User: The target is human Ragulator complex protein LAMTOR5: MEATLEQHLEDTMKNPSIVGVLCTDSQGLNLGCRGTLSDEHAGVISVLAQQAAKLTSDPTDIPVVCLESDNGNIMIQKHDGITVAVHKMAS

The starting minibinder is: SFANSTMFRVRFYDAKIGQTPAEIEAEVRKDLAEIGNGAVVRKVMTMDLGGRDYAAVHFTMDEDGRTEHYLEAFELRN

Predicted complex (target, then binder):
């Protein structure tokens, strides 16, 4: 499991548009990160994913949170108890 | 699939000093009424992000036949 997650983080960072990645559990524990995202971001990312799930009425809709900023977008989605955040620079 | 997922566009703001969640909701509703575009407030909530309290407003707008979802989060300040 740990080796598979580390490989996933490394593979994600191969995309030149991606400048940060972070994975967290449902409690906000940082499971691993690279680039611009670090331990200090894990709690906020986890809470935003949890709150977004409460805003959809369709249980099959797994929402995406987009944090828009002057420094690109952070895209957040939760799958199977793992929340993944990816920081993409605009173009 | 990512294609079947609702996207919530989130932006963070600072509330005015002493501004309450109810006052924030009222200002957002006023701004949306001026914009139009089929805007509807869907939910108002508070949340703790990193030990700081936020009032957040979920609203939708109709843009070119699509419903766009927004979440504006205001850090409460006193």
């Amino acid at each position: 499991m740990e080796a598979t997650l580390e490989q996933h983080l490394e593979d994600t960072m191969k995309n030149p548009s991606i400048v940060g990645v972070l994975c967290t559990d449902s409690q906000g524990l940082n499971l691993g990160c690279r680039g611009t995202l670090s331990d200090e971001h894990a709690g906020v990312i986890s809470v935003l994913a949890q709150q977004a799930a409460k805003l959809t009425s369709d249980p099959t809709d797994i929402p995406v949170v987009c944090l828009e900023s002057d420094n690109g977008n952070i895209m957040i989605q939760k799958h199977d108890g793992i929340t993944v955040a990816v920081h993409k620079m605009a173009s | 699939s990512f294609a079947n997922s609702t996207m919530f566009r989130v932006r963070f703001y600072d509330a005015k000093i002493g501004q309450t969640p109810a006052e924030i909701e009222a200002e957002v509703r006023k701004d949306l009424a001026e914009i139009g575009n089929g805007a509807v407030v869907r939910k108002v909530m508070t949340m703790d992000l990193g030990g700081r309290d936020y009032a957040a407003v979920h609203f939708t707008m109709d843009e070119d036949g699509r419903t766009e979802h927004y979440l504006e989060a205001f850090e409460l300040r006193n």

Where do they meet?

Model: The binder's first strand pairs with a target strand, forming backbone hydrogen bonds to Val64, Cys66 and Glu68. The preceding binder loop meets target Asp61 and Ile62, while the binder's sheet covers a helical target surface that includes Val44, Leu48 and Leu55. All structures and outcomes here are computed predictions, untested by experiment.

User: One variant combines Ser5Trp, Arg9Met, Met47Ser and His58Ser. In the binder's opening loop, Ser5 hydrogen-bonds to target Ile62 and Gln77. In its sheet, Arg9 forms a salt bridge with target Glu68, and Met47 and His58 touch target Gln51 and Leu55, respectively. Is this predicted to improve on the start?

Model: No, it is a large predicted step backward, so the start remains the running best. No reliable bound arrangement emerges. Lost polar contacts and packing may both contribute, but no single substitution can be blamed.

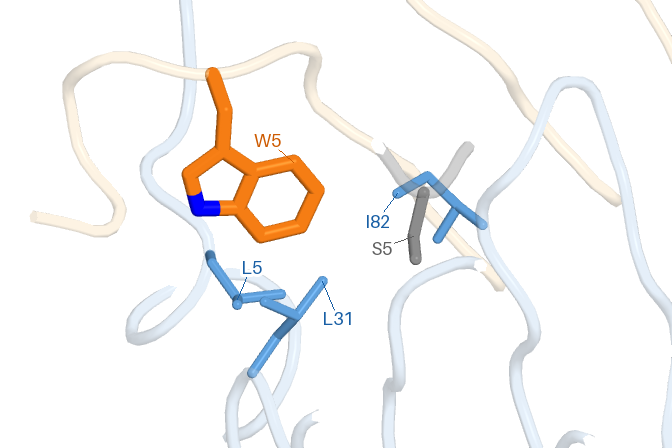
Ser5Trp is shown with the old binder overlaid on the new pose, the old side chain gray, the new one orange, and target Leu5, Leu31 and Ile82 blue. These views use one predicted model apiece and draw its polar contacts as dashes; a bond that most other predictions lack is treated as absent in the text.

User: Binder Val10, in the first strand, rests against target Val65 and Leu67. Could Val10Tyr boost affinity?

Model: Yes, it is predicted to boost binding and becomes the running best. Tyrosine keeps those contacts and the backbone pairing, and also reaches target Leu48. Its ring probably covers more hydrophobic surface, although binder Phe12 loses target Leu48 and binder Lys43 loses target Leu55.

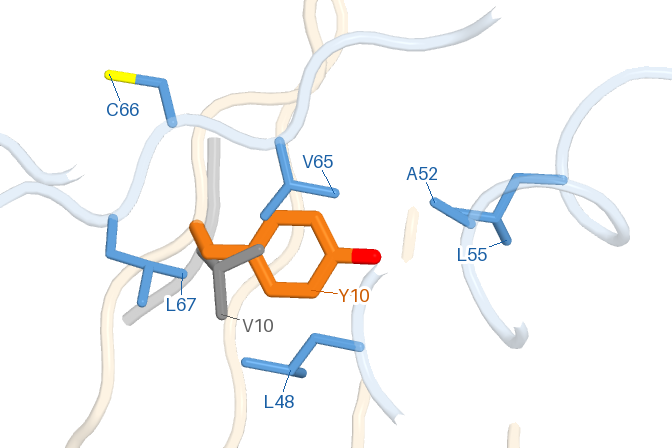
Val10Tyr is shown with target Leu48, Val65 and Leu67.

User: Binder His58, in the third strand, touches target Leu55. Can His58Tyr be regarded as beneficial?

Model: Yes, the prediction is slightly beneficial, and it is carried forward. Tyrosine still meets target Leu55, and binder Asn4 gains a backbone hydrogen bond with target Ile62. The larger ring may cover the leucine a little better.

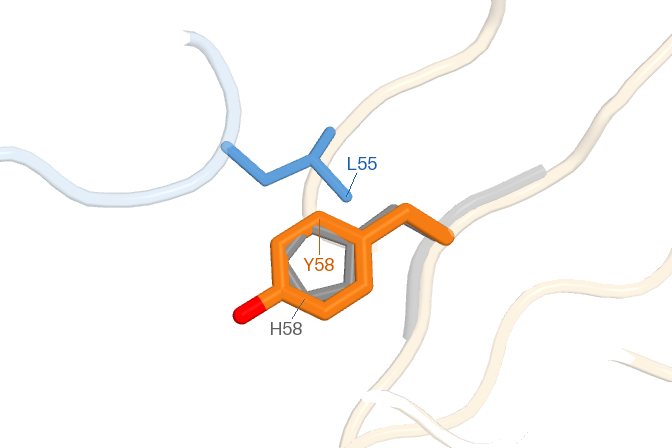
His58Tyr is shown beside target Leu55.

User: Gly50, in a binder loop, only grazes target Val44. Is Gly50Asp a favourable change?

Model: It is predicted to be neutral and is not kept. Aspartate also just grazes the valine, so its charge probably finds no partner.

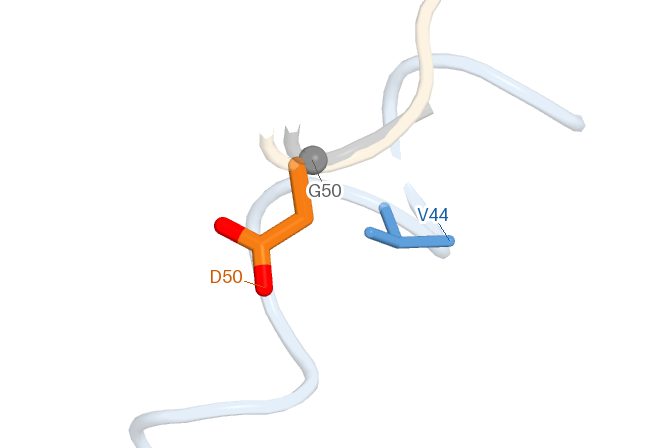
Gly50Asp is shown near target Val44.

User: Binder Met47, in the second strand, now only brushes target Gln51. Which way does binding move with Met47Leu?

Model: Neither way in the prediction, so methionine stays. Leucine sits against target Gln51 and binder Phe2 gains contacts, but binder Asn4 loses its backbone bond and binder Met7 leaves target Val64. These shifts may cancel out.

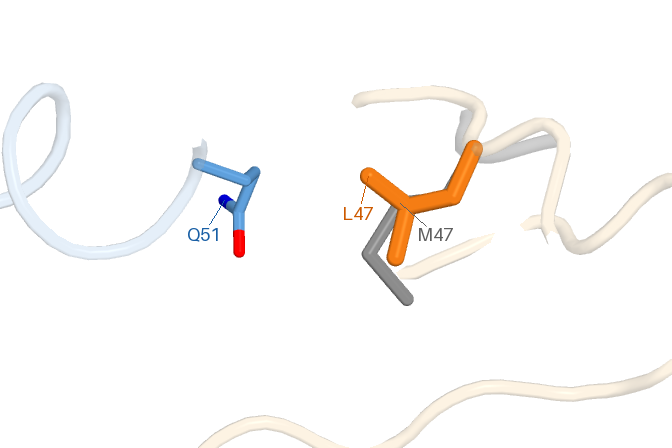
Met47Leu is shown beside target Gln51.

User: Binder Asn4, in the opening loop, has that backbone bond with target Ile62. Is Asn4Leu predicted to improve on the running best?

Model: No, it is probably a step backward and is dropped. Leucine loses the bond and only skims target Asp61. Asparagine may better support the loop shape that brings the backbones together.

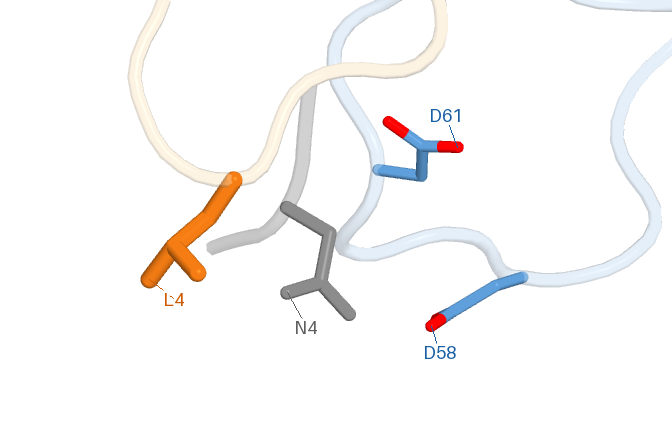
Asn4Leu is shown with target Asp58 and Asp61.

User: In the same loop, binder Thr6 hydrogen-bonds to target Asp61 through both side chain and backbone, and pairs with target Val64. Could Thr6Val boost affinity?

Model: No, binding is expected to stay level, and threonine remains. Valine trades the bonds to target Asp61 for packing, keeps the pairing and adds a backbone bond to target Ile62. Being similar in shape to threonine, it probably fits well enough to compensate.

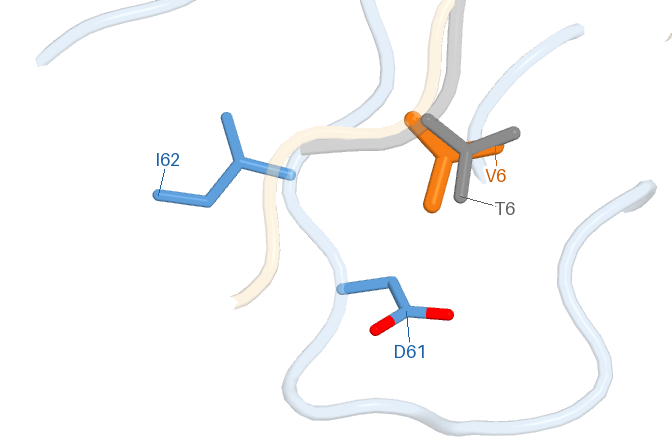
Thr6Val is shown with target Asp61 and Ile62.

User: Binder Tyr10 reaches from the first strand to target Leu48, Val65 and Leu67. Is Tyr10Asn beneficial for engaging the target?

Model: No, it is predicted to be highly detrimental, so tyrosine stays. Asparagine makes no lasting target contact, and the binder sits differently. A small polar side chain is probably a poor match for this hydrophobic patch.

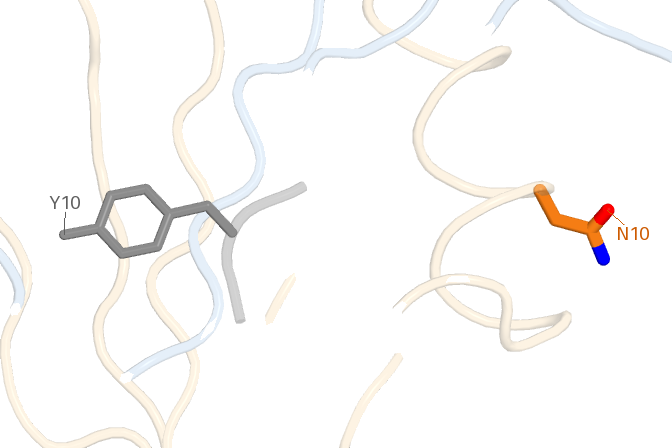
Tyr10Asn is shown with the old binder overlaid on the new pose and no target residue close enough to draw.

User: Glu34, in the binder's first helix, has no stable target contact. Is Glu34Ala favourable?

Model: The prediction is neither favourable nor harmful, and the running best stands. Alanine makes no stable contact either, presumably because the position lies outside the interface.

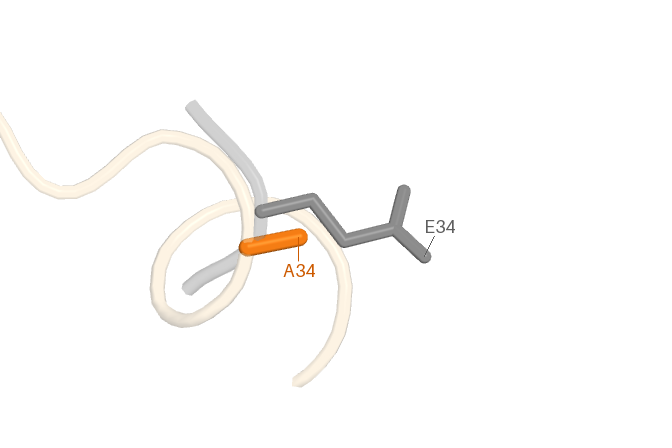
Glu34Ala is shown with no target residue close enough to draw.

User: Binder Phe8, in the first strand, lies against target Leu55 and Pro63 and pairs with target Val64 and Cys66. In which direction does Phe8Tyr shift binding?

Model: Modelled binding shows no real shift, so phenylalanine stays. Tyrosine preserves the same packing and backbone bonds, suggesting that the ring does the work and the hydroxyl adds little.

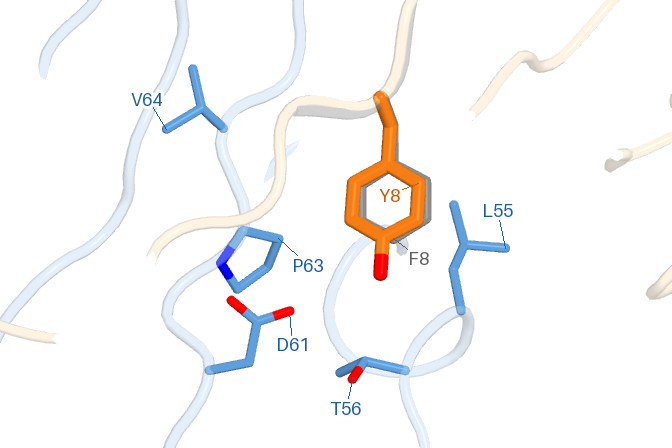
Phe8Tyr is shown with target Leu55, Thr56, Pro63 and Val64.

User: Another variant combines Tyr10Val, Phe12Leu and Asp14Lys in the first strand with Glu27Asp in the first helix. Binder Tyr10 contacts target Leu48, Val65 and Leu67, binder Phe12 grazes target Leu67, and the other two have no stable contact. Is this predicted to beat the running best?

Model: Yes, it is a predicted improvement, and all four substitutions are carried forward. Binder Val10 gives up target Leu48 but keeps its other contacts, binder Leu12 settles against target Leu67, and binder Phe8 gains target Ala52. Binder Lys14 and Asp27 make no lasting contact. The smaller hydrophobic pair may seat the strand better, though this variant alone cannot assign credit.

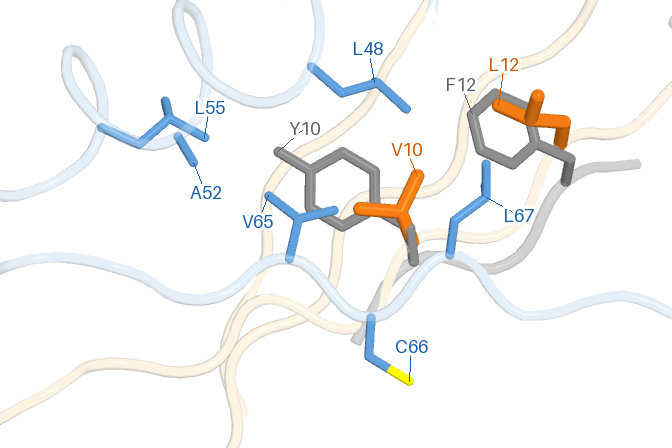
Tyr10Val and Phe12Leu are shown with target Leu48, Ala52, Val65 and Leu67.

User: Binder Thr6 still hydrogen-bonds from its loop to target Asp61 and Val64. Could Thr6Phe strengthen binding?

Model: No, it is predicted to reduce binding sharply and is discarded. The ring contacts target Thr56, Asp61 and Pro63, and the pairing with target Val64 survives, but the bonds to Asp61 vanish. Binder Ser5 also loses its bond to target Ile62, and binder Arg9 its salt bridge. Since valine is tolerated here, bulk is the likelier problem than the missing hydroxyl.

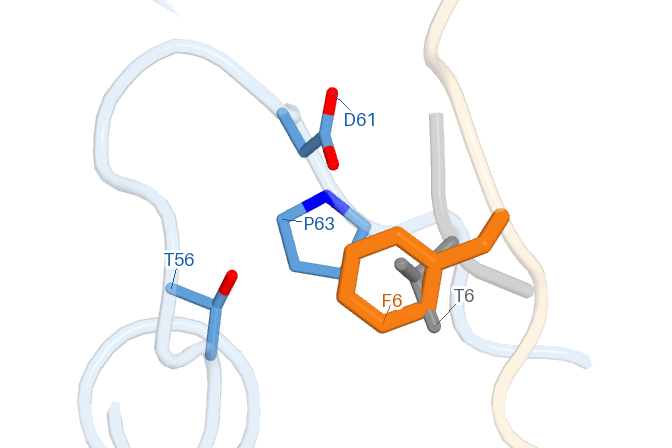
Thr6Phe is shown with target Thr56, Asp61 and Pro63.

User: Binder Tyr58, in the third strand, leans on target Leu55. Can Tyr58Phe be considered beneficial?

Model: No, it is detrimental in the prediction, so tyrosine stays. Phenylalanine still touches target Leu55, and the contacts do not clearly explain the loss. Histidine and tyrosine both offer a polar group, which may suit this position.

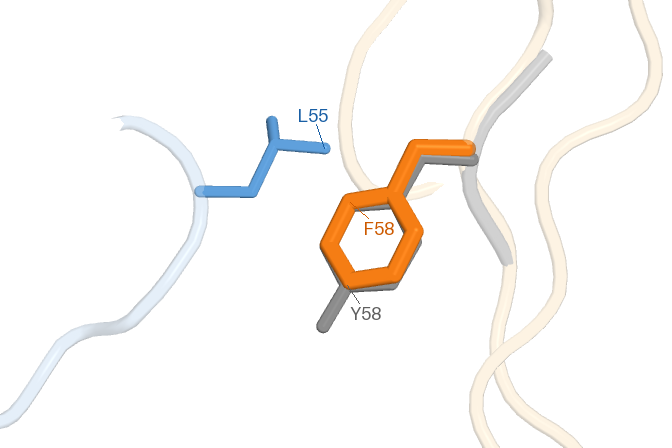
Tyr58Phe is shown beside target Leu55.

User: Binder Ser5, in the opening loop, hydrogen-bonds to the backbone of target Ile62. Is Ser5Ala a favourable change?

Model: It is computed to be neutral and is not adopted. Alanine loses the bond and only brushes target Asp61, Ile62, Val64 and Gln77. Binder Phe2 gains packing against the last two, which may offset the loss.

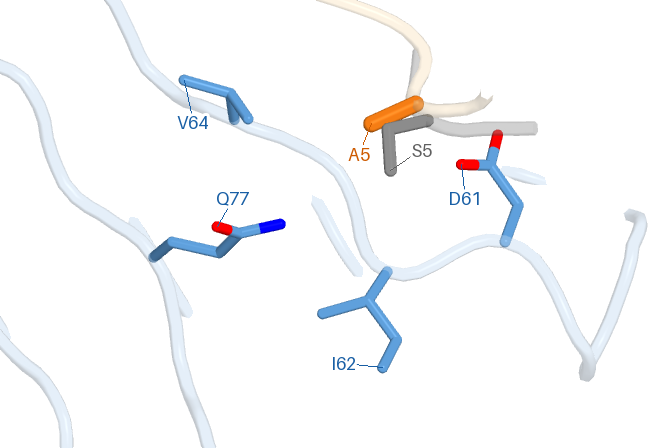
Ser5Ala is shown with target Asp61, Ile62, Val64 and Gln77.

User: Binder Leu12, in the first strand, sits against target Leu67. Which way does Leu12Phe move binding?

Model: Steeply downward in the prediction, so leucine stays. Phenylalanine touches both target Leu48 and Leu67, but binder Arg11 trades its salt bridge with target Glu68 for a bond to that residue's backbone. Binder Met45 and Met47 also lose target Leu55 and Gln51, respectively. The ring may disturb how the sheet sits, and this reversal suggests that leucine contributes to the earlier combined gain.

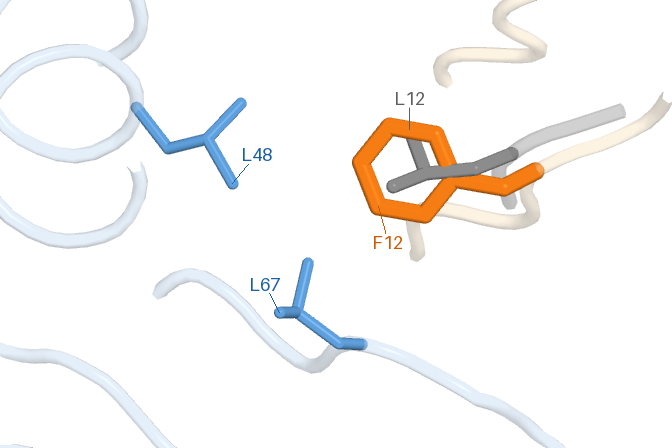
Leu12Phe is shown with target Leu48 and Leu67.

User: Binder Gly50 still skims target Val44 from its loop. Is Gly50Val predicted to improve on the running best?

Model: No, the two are predicted to be roughly equal, and glycine stays. Valine rests against target Gly43 and Val44, but this contact may be too peripheral to matter.

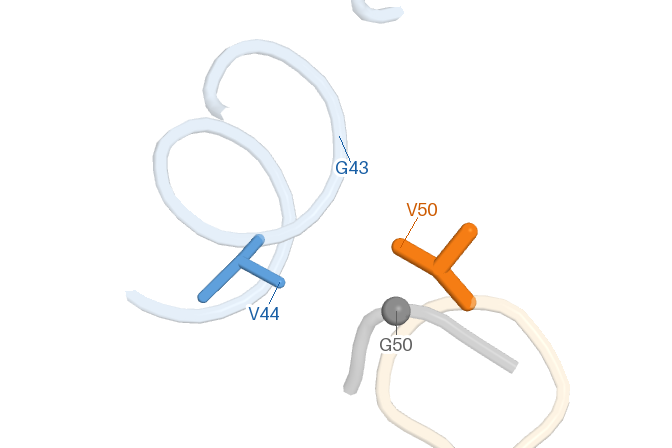
Gly50Val is shown with target Gly43 and Val44.

User: Which design is best overall?

Model: It carries Phe12Leu, Asp14Lys, Glu27Asp and His58Tyr, with position 10 back at valine. It is predicted to bind far better than the start, with a confidently modelled interface.

Its sequence is: SFANSTMFRVRLYKAKIGQTPAEIEADVRKDLAEIGNGAVVRKVMTMDLGGRDYAAVYFTMDEDGRTEHYLEAFELRN

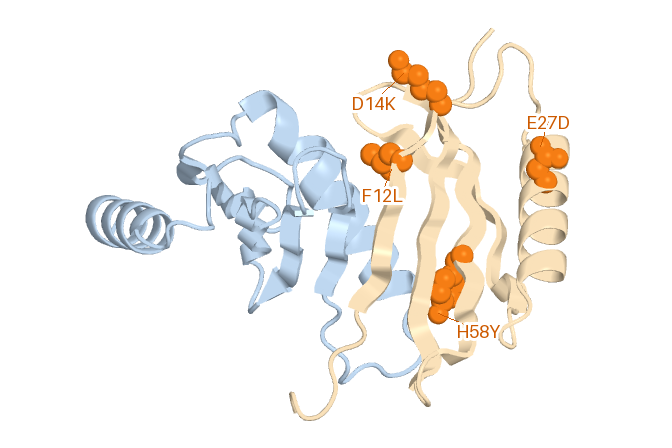
The final complex is shown with the target pale blue, the binder pale orange and side chains that differ from the start as orange spheres.

User: What does this target want from a binder?

Model: The predictions favour backbone pairing from binder positions 6, 8 and 10 to target Val64, Cys66 and Glu68, with well-fitted hydrophobic side chains alongside. That means an aromatic ring at 8, valine or tyrosine at 10, and leucine at 12. Tyrosine leads at 10 when position 12 is phenylalanine, but the best design pairs valine with leucine.

Binder position 6 suits a compact threonine or valine, and 58 suits tyrosine against target Leu55. The best design also keeps binder Arg9 and Arg11 salt-bridged to target Glu68, and binder Met45, Met47 and Leu49 against the target's helical surface.

The predictions disfavour phenylalanine at binder positions 6, 12 and 58, asparagine at 10 and probably leucine at 4, while the substitutions tried at 34 and 50 make little difference. Avoid extra bulk that gains a local contact at the expense of the surrounding interface.